# Fitting an antibody to a helix-hairpin-helix domain

How can a binder hold a surface crowded with positive charge? At this site, flexible lysines and arginines surround glycine-rich loops that offer little except backbone. Any charge or polar group buried there gives up its water and needs a partner in exchange.

The target is a helix-hairpin-helix domain-containing protein from Pseudenhygromyxa sp. WMMC2535, possibly just one domain of it, and the binder is an antibody Fv. All structures and binding effects here are computed, and none is measured.

Target sequence: MDPGSLAALDQVVDVNAASAEELTSLPGIGPKRAAAIIAARPFARVDELTRVRGVGPKTLARVRARARVGVPADPAPALPPLHSRTE

Starting design: VH: QVQLVQSGAEVKETGESLNISCKVSGNTSTVKEISWVRQMPGNGLEWMGRINPKFSKTNYRPSFQGHVTISADKSTSTAYLQWRSLKASDTAMYYCARHTWIDVDGGIEVDVIDIWGQGTMVTVSS VL: EIVMTQSPLTLPVTPGAPASISCRSSQSLLYSDGLNYLDWYLQKPGQSPQLLIYLASNRFSGVPDRFSGSGSGTDFTLKISRVEAEDVGVYYCMQDLKGPDFGQGTRLEIK

Modelled complex:
Amino acid sequence: MDPGSLAALDQVVDVNAASAEELTSLPGIGPKRAAAIIAARPFARVDELTRVRGVGPKTLARVRARARVGVPADPAPALPPLHSRTE
Amino acid sequence: QVQLVQSGAEVKETGESLNISCKVSGNTSTVKEISWVRQMPGNGLEWMGRINPKFSKTNYRPSFQGHVTISADKSTSTAYLQWRSLKASDTAMYYCARHTWIDVDGGIEVDVIDIWGQGTMVTVSS
Amino acid sequence: EIVMTQSPLTLPVTPGAPASISCRSSQSLLYSDGLNYLDWYLQKPGQSPQLLIYLASNRFSGVPDRFSGSGSGTDFTLKISRVEAEDVGVYYCMQDLKGPDFGQGTRLEIK
Repeated sequence: MDPGSLAALDQVVDVNAASAEELTSLPGIGPKRAAAIIAARPFARVDELTRVRGVGPKTLARVRARARVGVPADPAPALPPLHSRTE
Repeated sequence: QVQLVQSGAEVKETGESLNISCKVSGNTSTVKEISWVRQMPGNGLEWMGRINPKFSKTNYRPSFQGHVTISADKSTSTAYLQWRSLKASDTAMYYCARHTWIDVDGGIEVDVIDIWGQGTMVTVSS
Repeated sequence: EIVMTQSPLTLPVTPGAPASISCRSSQSLLYSDGLNYLDWYLQKPGQSPQLLIYLASNRFSGVPDRFSGSGSGTDFTLKISRVEAEDVGVYYCMQDLKGPDFGQGTRLEIK
């Protein structure tokens, strides 16, 4: 296994900050689903990935070991998402 | 064996408020979202909006945005459709319906609307 | 919003004869995952709607095999190979690619 593949197997992906390429390292997440994840940001928790078309409980279980929700690296003075913050 | 049981028929006047309910019985873990669908007398089905109760996220058809409120109470497994001020044109049958996940080939998970409540008839007189 | 147009709007059928209902969408329902987000419902007289077909061609659990769905993109068809008295009602197509939109319905009648 090449060094990039070994790093991908061990690396935790931040679903709020990761690049599309990094998101595709998650099982069951192809380029289209990665773009859909980015468009649906932010996520309050990993379970919220099921808002993305094609991602249900089984896909969620596959990605959970390597997915996390992180803090945005440098928060802009942008408005918060319209939806609830009580999750 | 999930069931959606809706509140009873309502007879109201223009300008009154109303809250109708949709109680989910059985295994609530299978509920992705609850939709509300309107059927005016003699007419077809019209999707109004939906709620994901796990994340408290709602989506509305634009024509209903601001006229109705969709909410849910997870502790009672109940979704609600609310009007602050009814119009005569709100006279209709209202259905709630469950979205659930279905597995399809290729590891893709989609949702379908598979279970519907019995309907709540709302009559609004001017 | 995606405009869903059904034809015919009323379909009288002799018992035992085949029936065919057309549904056309104003936008393609074929998503990048290769799936068509088009479902079919039946509302029998006095009843709530029930799911018949999902993703254009998949029969829902418990739906008789005389019902079949086909089509892709913008043109879809529901077929009933042999109409029975219990099939009377209004048939709706529905897209769920961009928030649901129903067709106007096709009323199937026994003549």

Numbering runs sequentially along each chain rather than following an antibody scheme. Binder residues are labelled heavy-chain or light-chain, and the CDRs are their binding loops. Each round modifies the running best, initially the starting design.

## Round 1

For the heavy-chain K57V and W101F variant, we'd expect weaker binding than the starting design's. Heavy-chain Lys57 in CDR-H2 forms a salt bridge with target Glu48, while heavy-chain Trp101 in CDR-H3 rests against target Thr50, Gly56 and Pro57. Valine cannot make that bridge, and phenylalanine offers less surface. The variant has no reliable pose, so these remain possible causes. Both replacements are dropped.

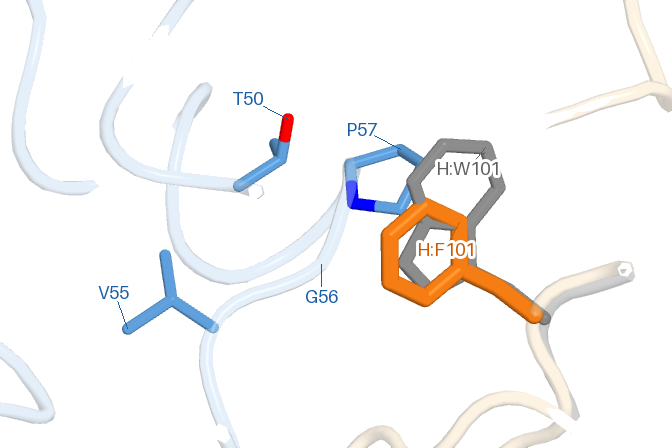
Heavy-chain W101F near target Thr50, Val55, Gly56 and Pro57, with the old side chain gray, the new one orange and target residues blue. Each close-up shows one of several predicted models, with close polar atoms joined by dashes; a bond that most other predictions lack is treated as absent in the text.

## Round 2

The grip of the light-chain D33Y variant on the target is predicted to tighten. The aspartate, in CDR-L1, has no stable partner. Tyrosine lies against target Lys32, Arg33, Arg53 and Gly54 and hydrogen-bonds to the Arg53 backbone. CDR-H3 also gains contacts with target Arg33, although light-chain Tyr31 and Ser32 lose packing. A broad ring probably suits the long stems of these basic side chains. This becomes the running best.

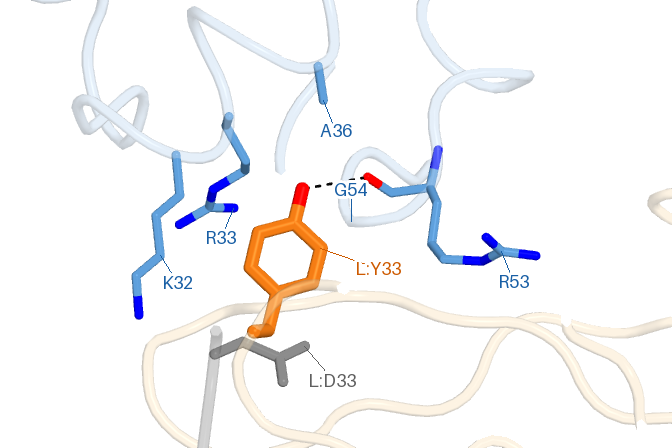
Light-chain D33Y with target Lys32, Arg33, Arg53 and Gly54.

## Round 3

Once the light-chain Y33Q variant is considered, binding is expected to fall sharply relative to the running best. Glutamine hydrogen-bonds to target Arg33 but loses the ring's packing, and the recent CDR-H3 contacts with that arginine disappear. Polarity alone seems a poor substitute for aromatic surface, and tyrosine stays.

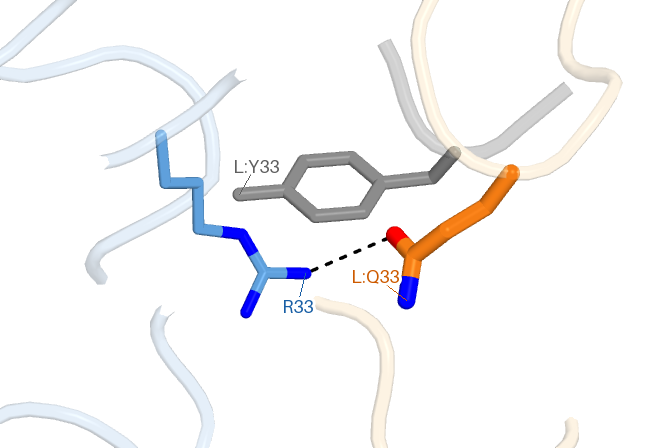
Light-chain Y33Q beside target Arg33, with the old binder superimposed on the new pose.

## Round 4

For the variant with heavy-chain I108Y and light-chain Y31F, we'd expect much weaker binding. Heavy-chain Ile108 packs against target Arg33, whereas light-chain Tyr31 only grazes target Arg53. The replacements add bulk to CDR-H3 and remove a hydroxyl from CDR-L1. No dependable pose emerges to show which matters, and neither is kept.

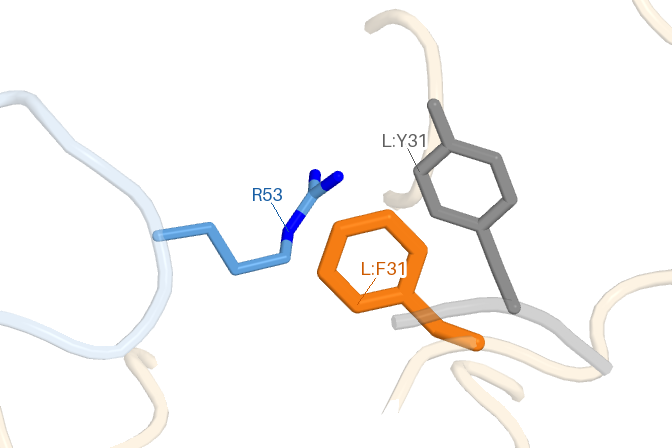
Light-chain Y31F near target Arg53, with the variant superimposed on the earlier design's pose.

## Round 5

The modelled grip of the heavy-chain G107W and I108L variant loosens greatly. In CDR-H3, the tryptophan retains glycine's backbone hydrogen bond to target Arg33 and reaches target Gly28, Thr59 and Arg62. The leucine packs on target Gly54 instead of Arg33, and light-chain Tyr33 loses target Lys32. These contacts do not readily explain so large a drop, though losing glycine may strain the loop. The pair is discarded.

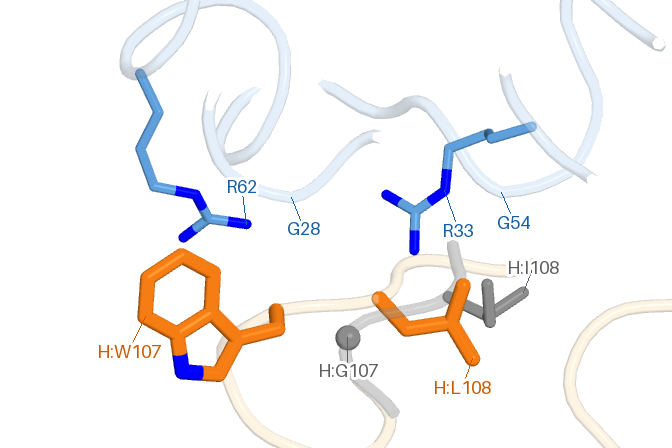
Heavy-chain G107W and I108L with target Gly28, Arg33, Gly54 and Arg62.

## Round 6

With light-chain S32D and L97Q, binding is expected to increase relative to the running best. The serine, in CDR-L1, merely brushes target Arg53. In a shifted pose, aspartate hydrogen-bonds to the backbone of target Gly30, Lys32 and Arg33 and forms a salt bridge with Arg33. These residues lead into a helix, where free backbone NH groups typically welcome a carboxylate.

In CDR-L3, the glutamine loses leucine's backbone hydrogen bond to target Arg53. Aspartate looks the likelier contributor, but the replacements are not separated here. Both carry forward.

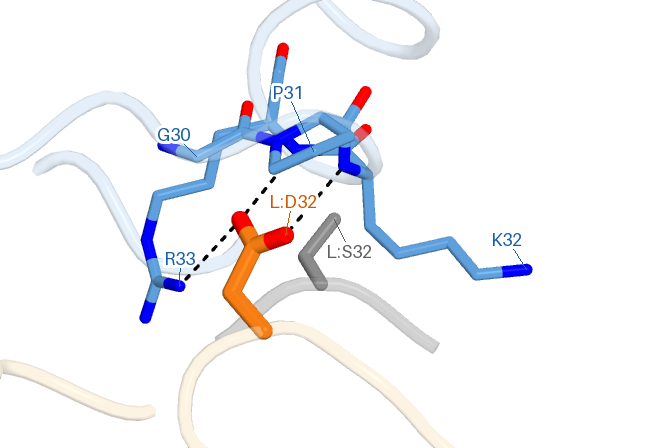
Light-chain S32D with target Gly30, Pro31, Lys32 and Arg33, with the old binder superimposed on the new pose.

## Round 7

For the variant with heavy-chain F55W and light-chain D96Q, we'd expect far weaker binding. Heavy-chain Phe55 in CDR-H2 lies against target Arg45, Asp47, Glu48 and Arg51, and light-chain Asp96 in CDR-L3 pairs with target Arg53. The variant docks differently, with tryptophan at target Glu21 and Ser25 and glutamine lacking a steady partner. Either added bulk or lost charge could dislodge the pose. Neither replacement is retained.

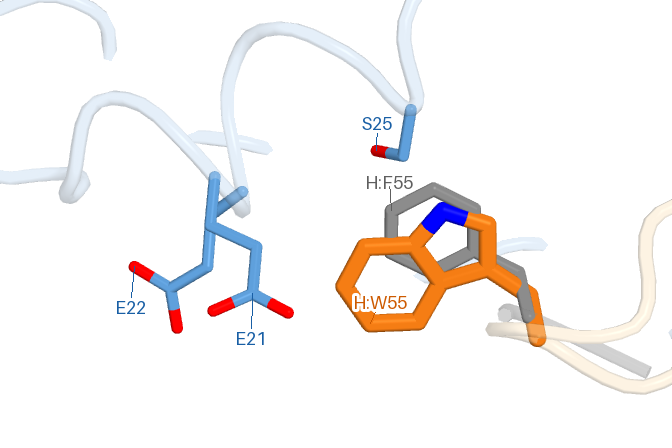
Heavy-chain F55W near target Glu21, Glu22 and Ser25, with the old binder superimposed on the new pose.

## Round 8

The grip of the heavy-chain F55Y and light-chain Y33N variant is predicted to loosen considerably. The new tyrosine keeps most of phenylalanine's packing and adds a hydrogen bond to the target Asp47 backbone. Light-chain Tyr33, since the pose shift, bonds to the target Gly28 backbone and packs on target Arg33, while asparagine only skims that arginine. The lost ring is a plausible cause, echoing round 3. Both replacements are set aside.

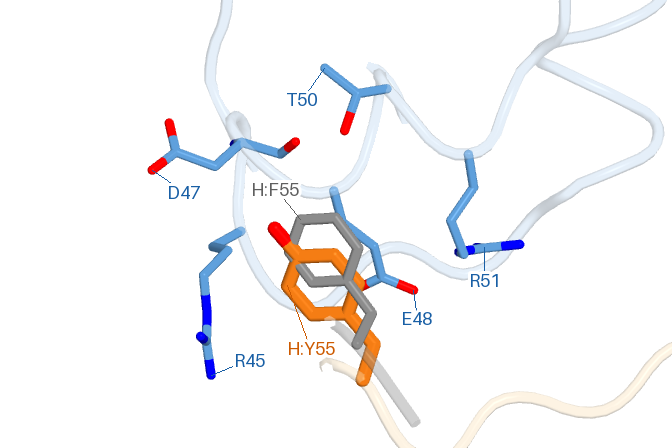
Heavy-chain F55Y with target Arg45, Asp47, Glu48 and Arg51.

## Round 9

With light-chain Y33D and D96N, binding is expected to decrease steeply. One replacement removes the ring beside target Arg33, and the other neutralizes the partner of target Arg53. Net charge is unchanged, hinting that placement matters more than the total, but there is no trustworthy pose to examine. The running best stands.

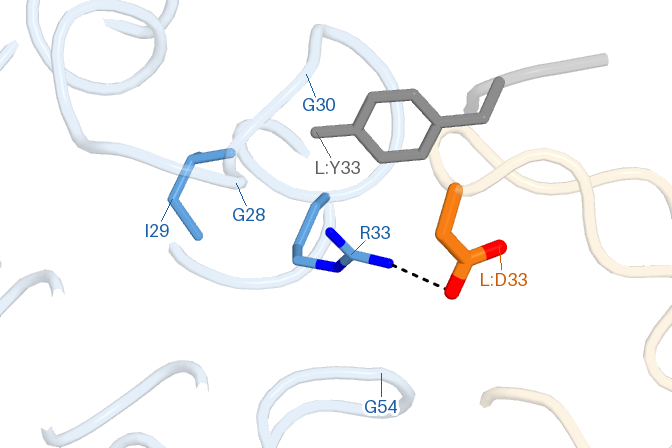
Light-chain Y33D with target Gly28, Ile29, Gly30 and Arg33.

## Round 10

For the variant with heavy-chain K57V and light-chain D32S, we'd expect much weaker binding. Valine packs on target Arg51, as the lysine does. Serine, however, only grazes target Gly30 and Pro31, giving up aspartate's hydrogen bonds and its salt bridge with target Arg33. That points toward the lost carboxylate, although K57V also features in the round 1 decline. Neither is adopted.

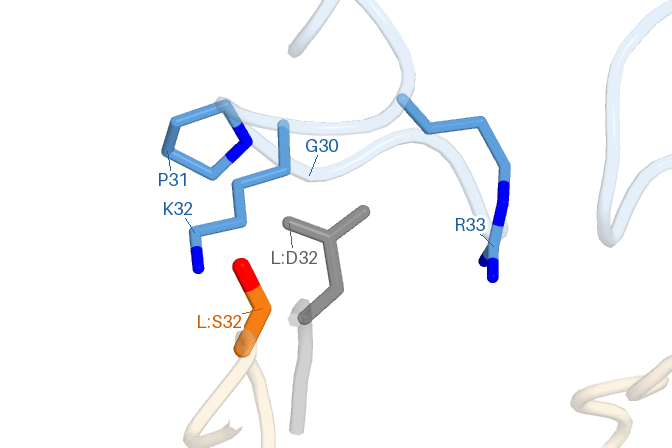
Light-chain D32S with target Gly30, Pro31, Lys32 and Arg33.

## Round 11

The predicted grip of the heavy-chain D103T and light-chain Y33W variant stays about the same. In CDR-H3, threonine exchanges aspartate's salt bridge with target Lys58 for a hydrogen bond. Tryptophan loses tyrosine's hydrogen bond but spreads over target Gly28, Ile29, Gly30 and Arg33. Another aromatic ring thus seems acceptable, though opposing effects could be cancelling. The running best is unchanged.

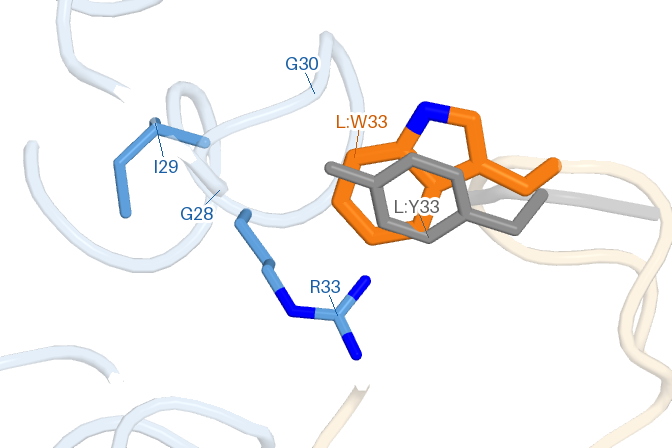
Light-chain Y33W with target Gly28, Ile29, Gly30 and Arg33.

## Round 12

Once light-chain Y31D and D96E are considered, binding is expected to drop substantially. Light-chain Tyr31 now packs on target Lys32 and Arg33 and bonds to the target Arg53 backbone, whereas aspartate makes only glancing contact. The glutamate preserves the salt bridge with target Arg53, but light-chain Asp32 loses its bridge with target Arg33. The ring may help position its acidic neighbour. Both replacements are rejected.

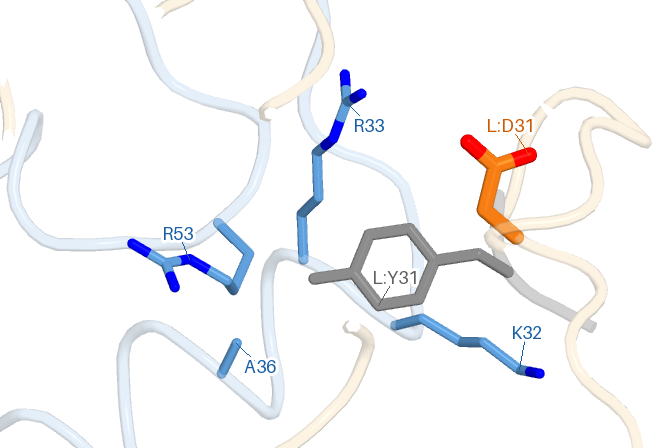
Light-chain Y31D with target Lys32, Arg33 and Arg53.

## Round 13

For the heavy-chain N52Y and E109Q variant, we'd expect weaker binding than the running best's. In CDR-H2, tyrosine packs on target Arg51, which asparagine hardly reaches. In CDR-H3, heavy-chain Glu109 hydrogen-bonds to the backbone of target Gly56, Lys58 and Thr59 and to the Thr59 side chain. Of these bonds, glutamine keeps only that to Lys58. A neutral amide probably suits this helix start less well than a carboxylate. The pair is dropped.

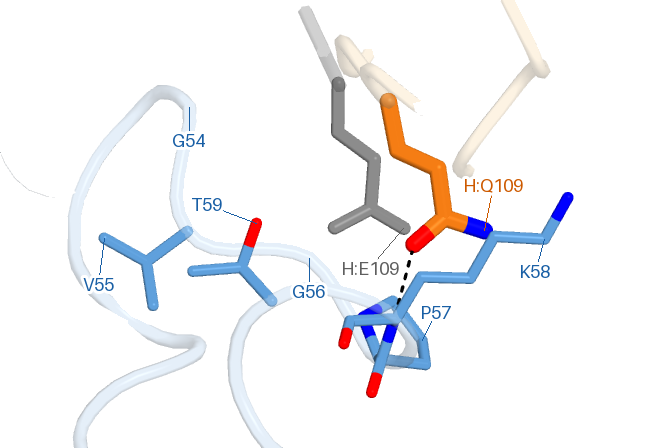
Heavy-chain E109Q with target Gly56, Pro57, Lys58 and Thr59.

## Round 14

The grip of the light-chain L30Y and D32F variant is predicted to loosen markedly. Tyrosine packs on target Lys32, improving on leucine's faint contact. Phenylalanine lies against target Lys32 and Arg33 but cannot supply aspartate's hydrogen bonds or salt bridge. Together with round 10, this suggests that packing cannot stand in for the carboxylate. Neither replacement is kept.

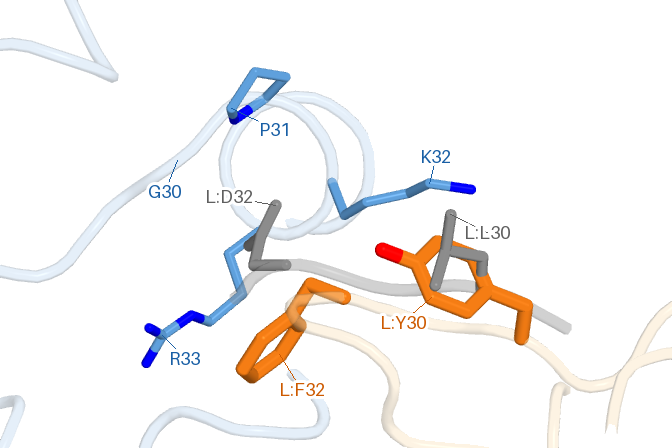
Light-chain D32F and L30Y with target Gly30, Pro31, Lys32 and Arg33.

## Round 15

With heavy-chain W101M and light-chain Y37W, binding is expected to increase relative to the running best. Heavy-chain Trp101 bonds to the target Val55 backbone and packs on target Gly56 and Pro57. Methionine instead lies along target Gly54, Val55 and Gly56, while heavy-chain Lys32 gains hydrogen bonds to the backbone of target Thr50, Val52 and Val55. The slimmer side chain may make room for this lysine.

Light-chain position 37, in CDR-L1, touches the target only lightly before and after, though an indirect contribution is possible. Both replacements enter the running best.

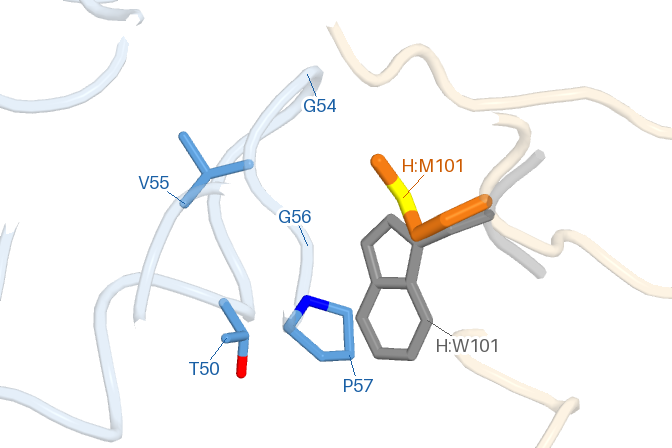
Heavy-chain W101M with target Thr50, Gly54, Val55, Gly56 and Pro57.

## Round 16

For the variant with heavy-chain K32Y and light-chain D96E, we'd expect far weaker binding. The lysine, in CDR-H1, suits the backbone carbonyls of target Thr50, Val52 and Val55, while tyrosine only packs on target Pro57. Glutamate keeps aspartate's backbone hydrogen bond to target Arg53 but loses the salt bridge, and heavy-chain Met101 loses some packing. Either replacement could be responsible, and both are discarded.

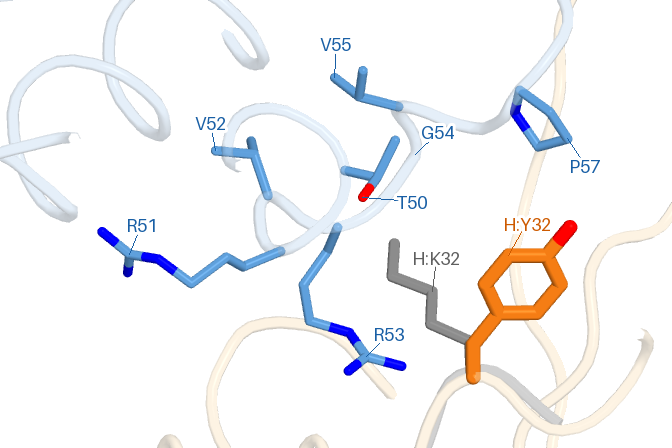
Heavy-chain K32Y with target Thr50, Arg51, Val52, Val55 and Pro57.

## The resulting design

The overall best comes from round 15 and carries heavy-chain W101M with light-chain S32D, D33Y, Y37W and L97Q. It is predicted to bind far better than the starting design, with a confidently modelled interface.

Final design: VH: QVQLVQSGAEVKETGESLNISCKVSGNTSTVKEISWVRQMPGNGLEWMGRINPKFSKTNYRPSFQGHVTISADKSTSTAYLQWRSLKASDTAMYYCARHTMIDVDGGIEVDVIDIWGQGTMVTVSS VL: EIVMTQSPLTLPVTPGAPASISCRSSQSLLYDYGLNWLDWYLQKPGQSPQLLIYLASNRFSGVPDRFSGSGSGTDFTLKISRVEAEDVGVYYCMQDQKGPDFGQGTRLEIK

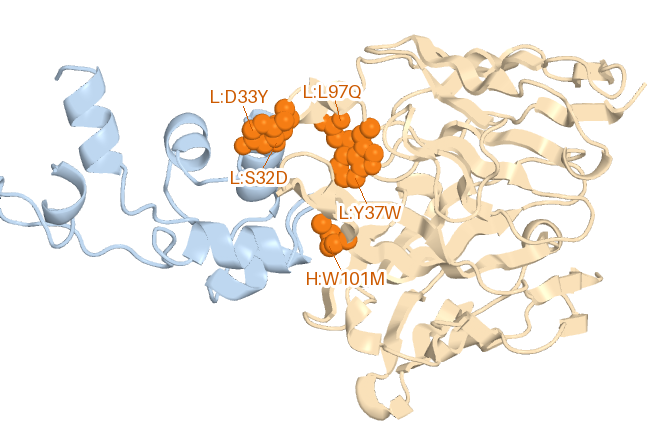
The whole final complex, with the target pale blue, the binder pale orange and side chains that differ from the start as orange spheres.

## What this target wants

The predictions favor charges matched to the target's backbone. Light-chain Asp32 meets the helix start at target Gly30 to Arg33, heavy-chain Glu109 meets the one at target Gly56 to Thr59, and heavy-chain Lys32 supplies a positive group to the carbonyls of target Thr50, Val52 and Val55. Target Arg53 is served by light-chain Asp96 and heavy-chain Glu33 and Asp111, although the latter two are never varied.

Around these charges, the predictions favor rings at light-chain positions 31 and 33, with tyrosine at 31 and tyrosine or perhaps tryptophan at 33. Flexible heavy-chain Met101 follows the target's glycine-rich loop, and heavy-chain Phe55 covers target Asp47, Glu48 and Arg51.

They disfavor smaller polar residues in place of the light-chain rings, neutralizing light-chain Asp32 or heavy-chain Glu109, altering light-chain Asp96, and adding bulk at heavy-chain positions 107 and 108. Only light-chain position 33 is ever changed alone, so the other preferences are inferences from paired replacements and modelled contacts.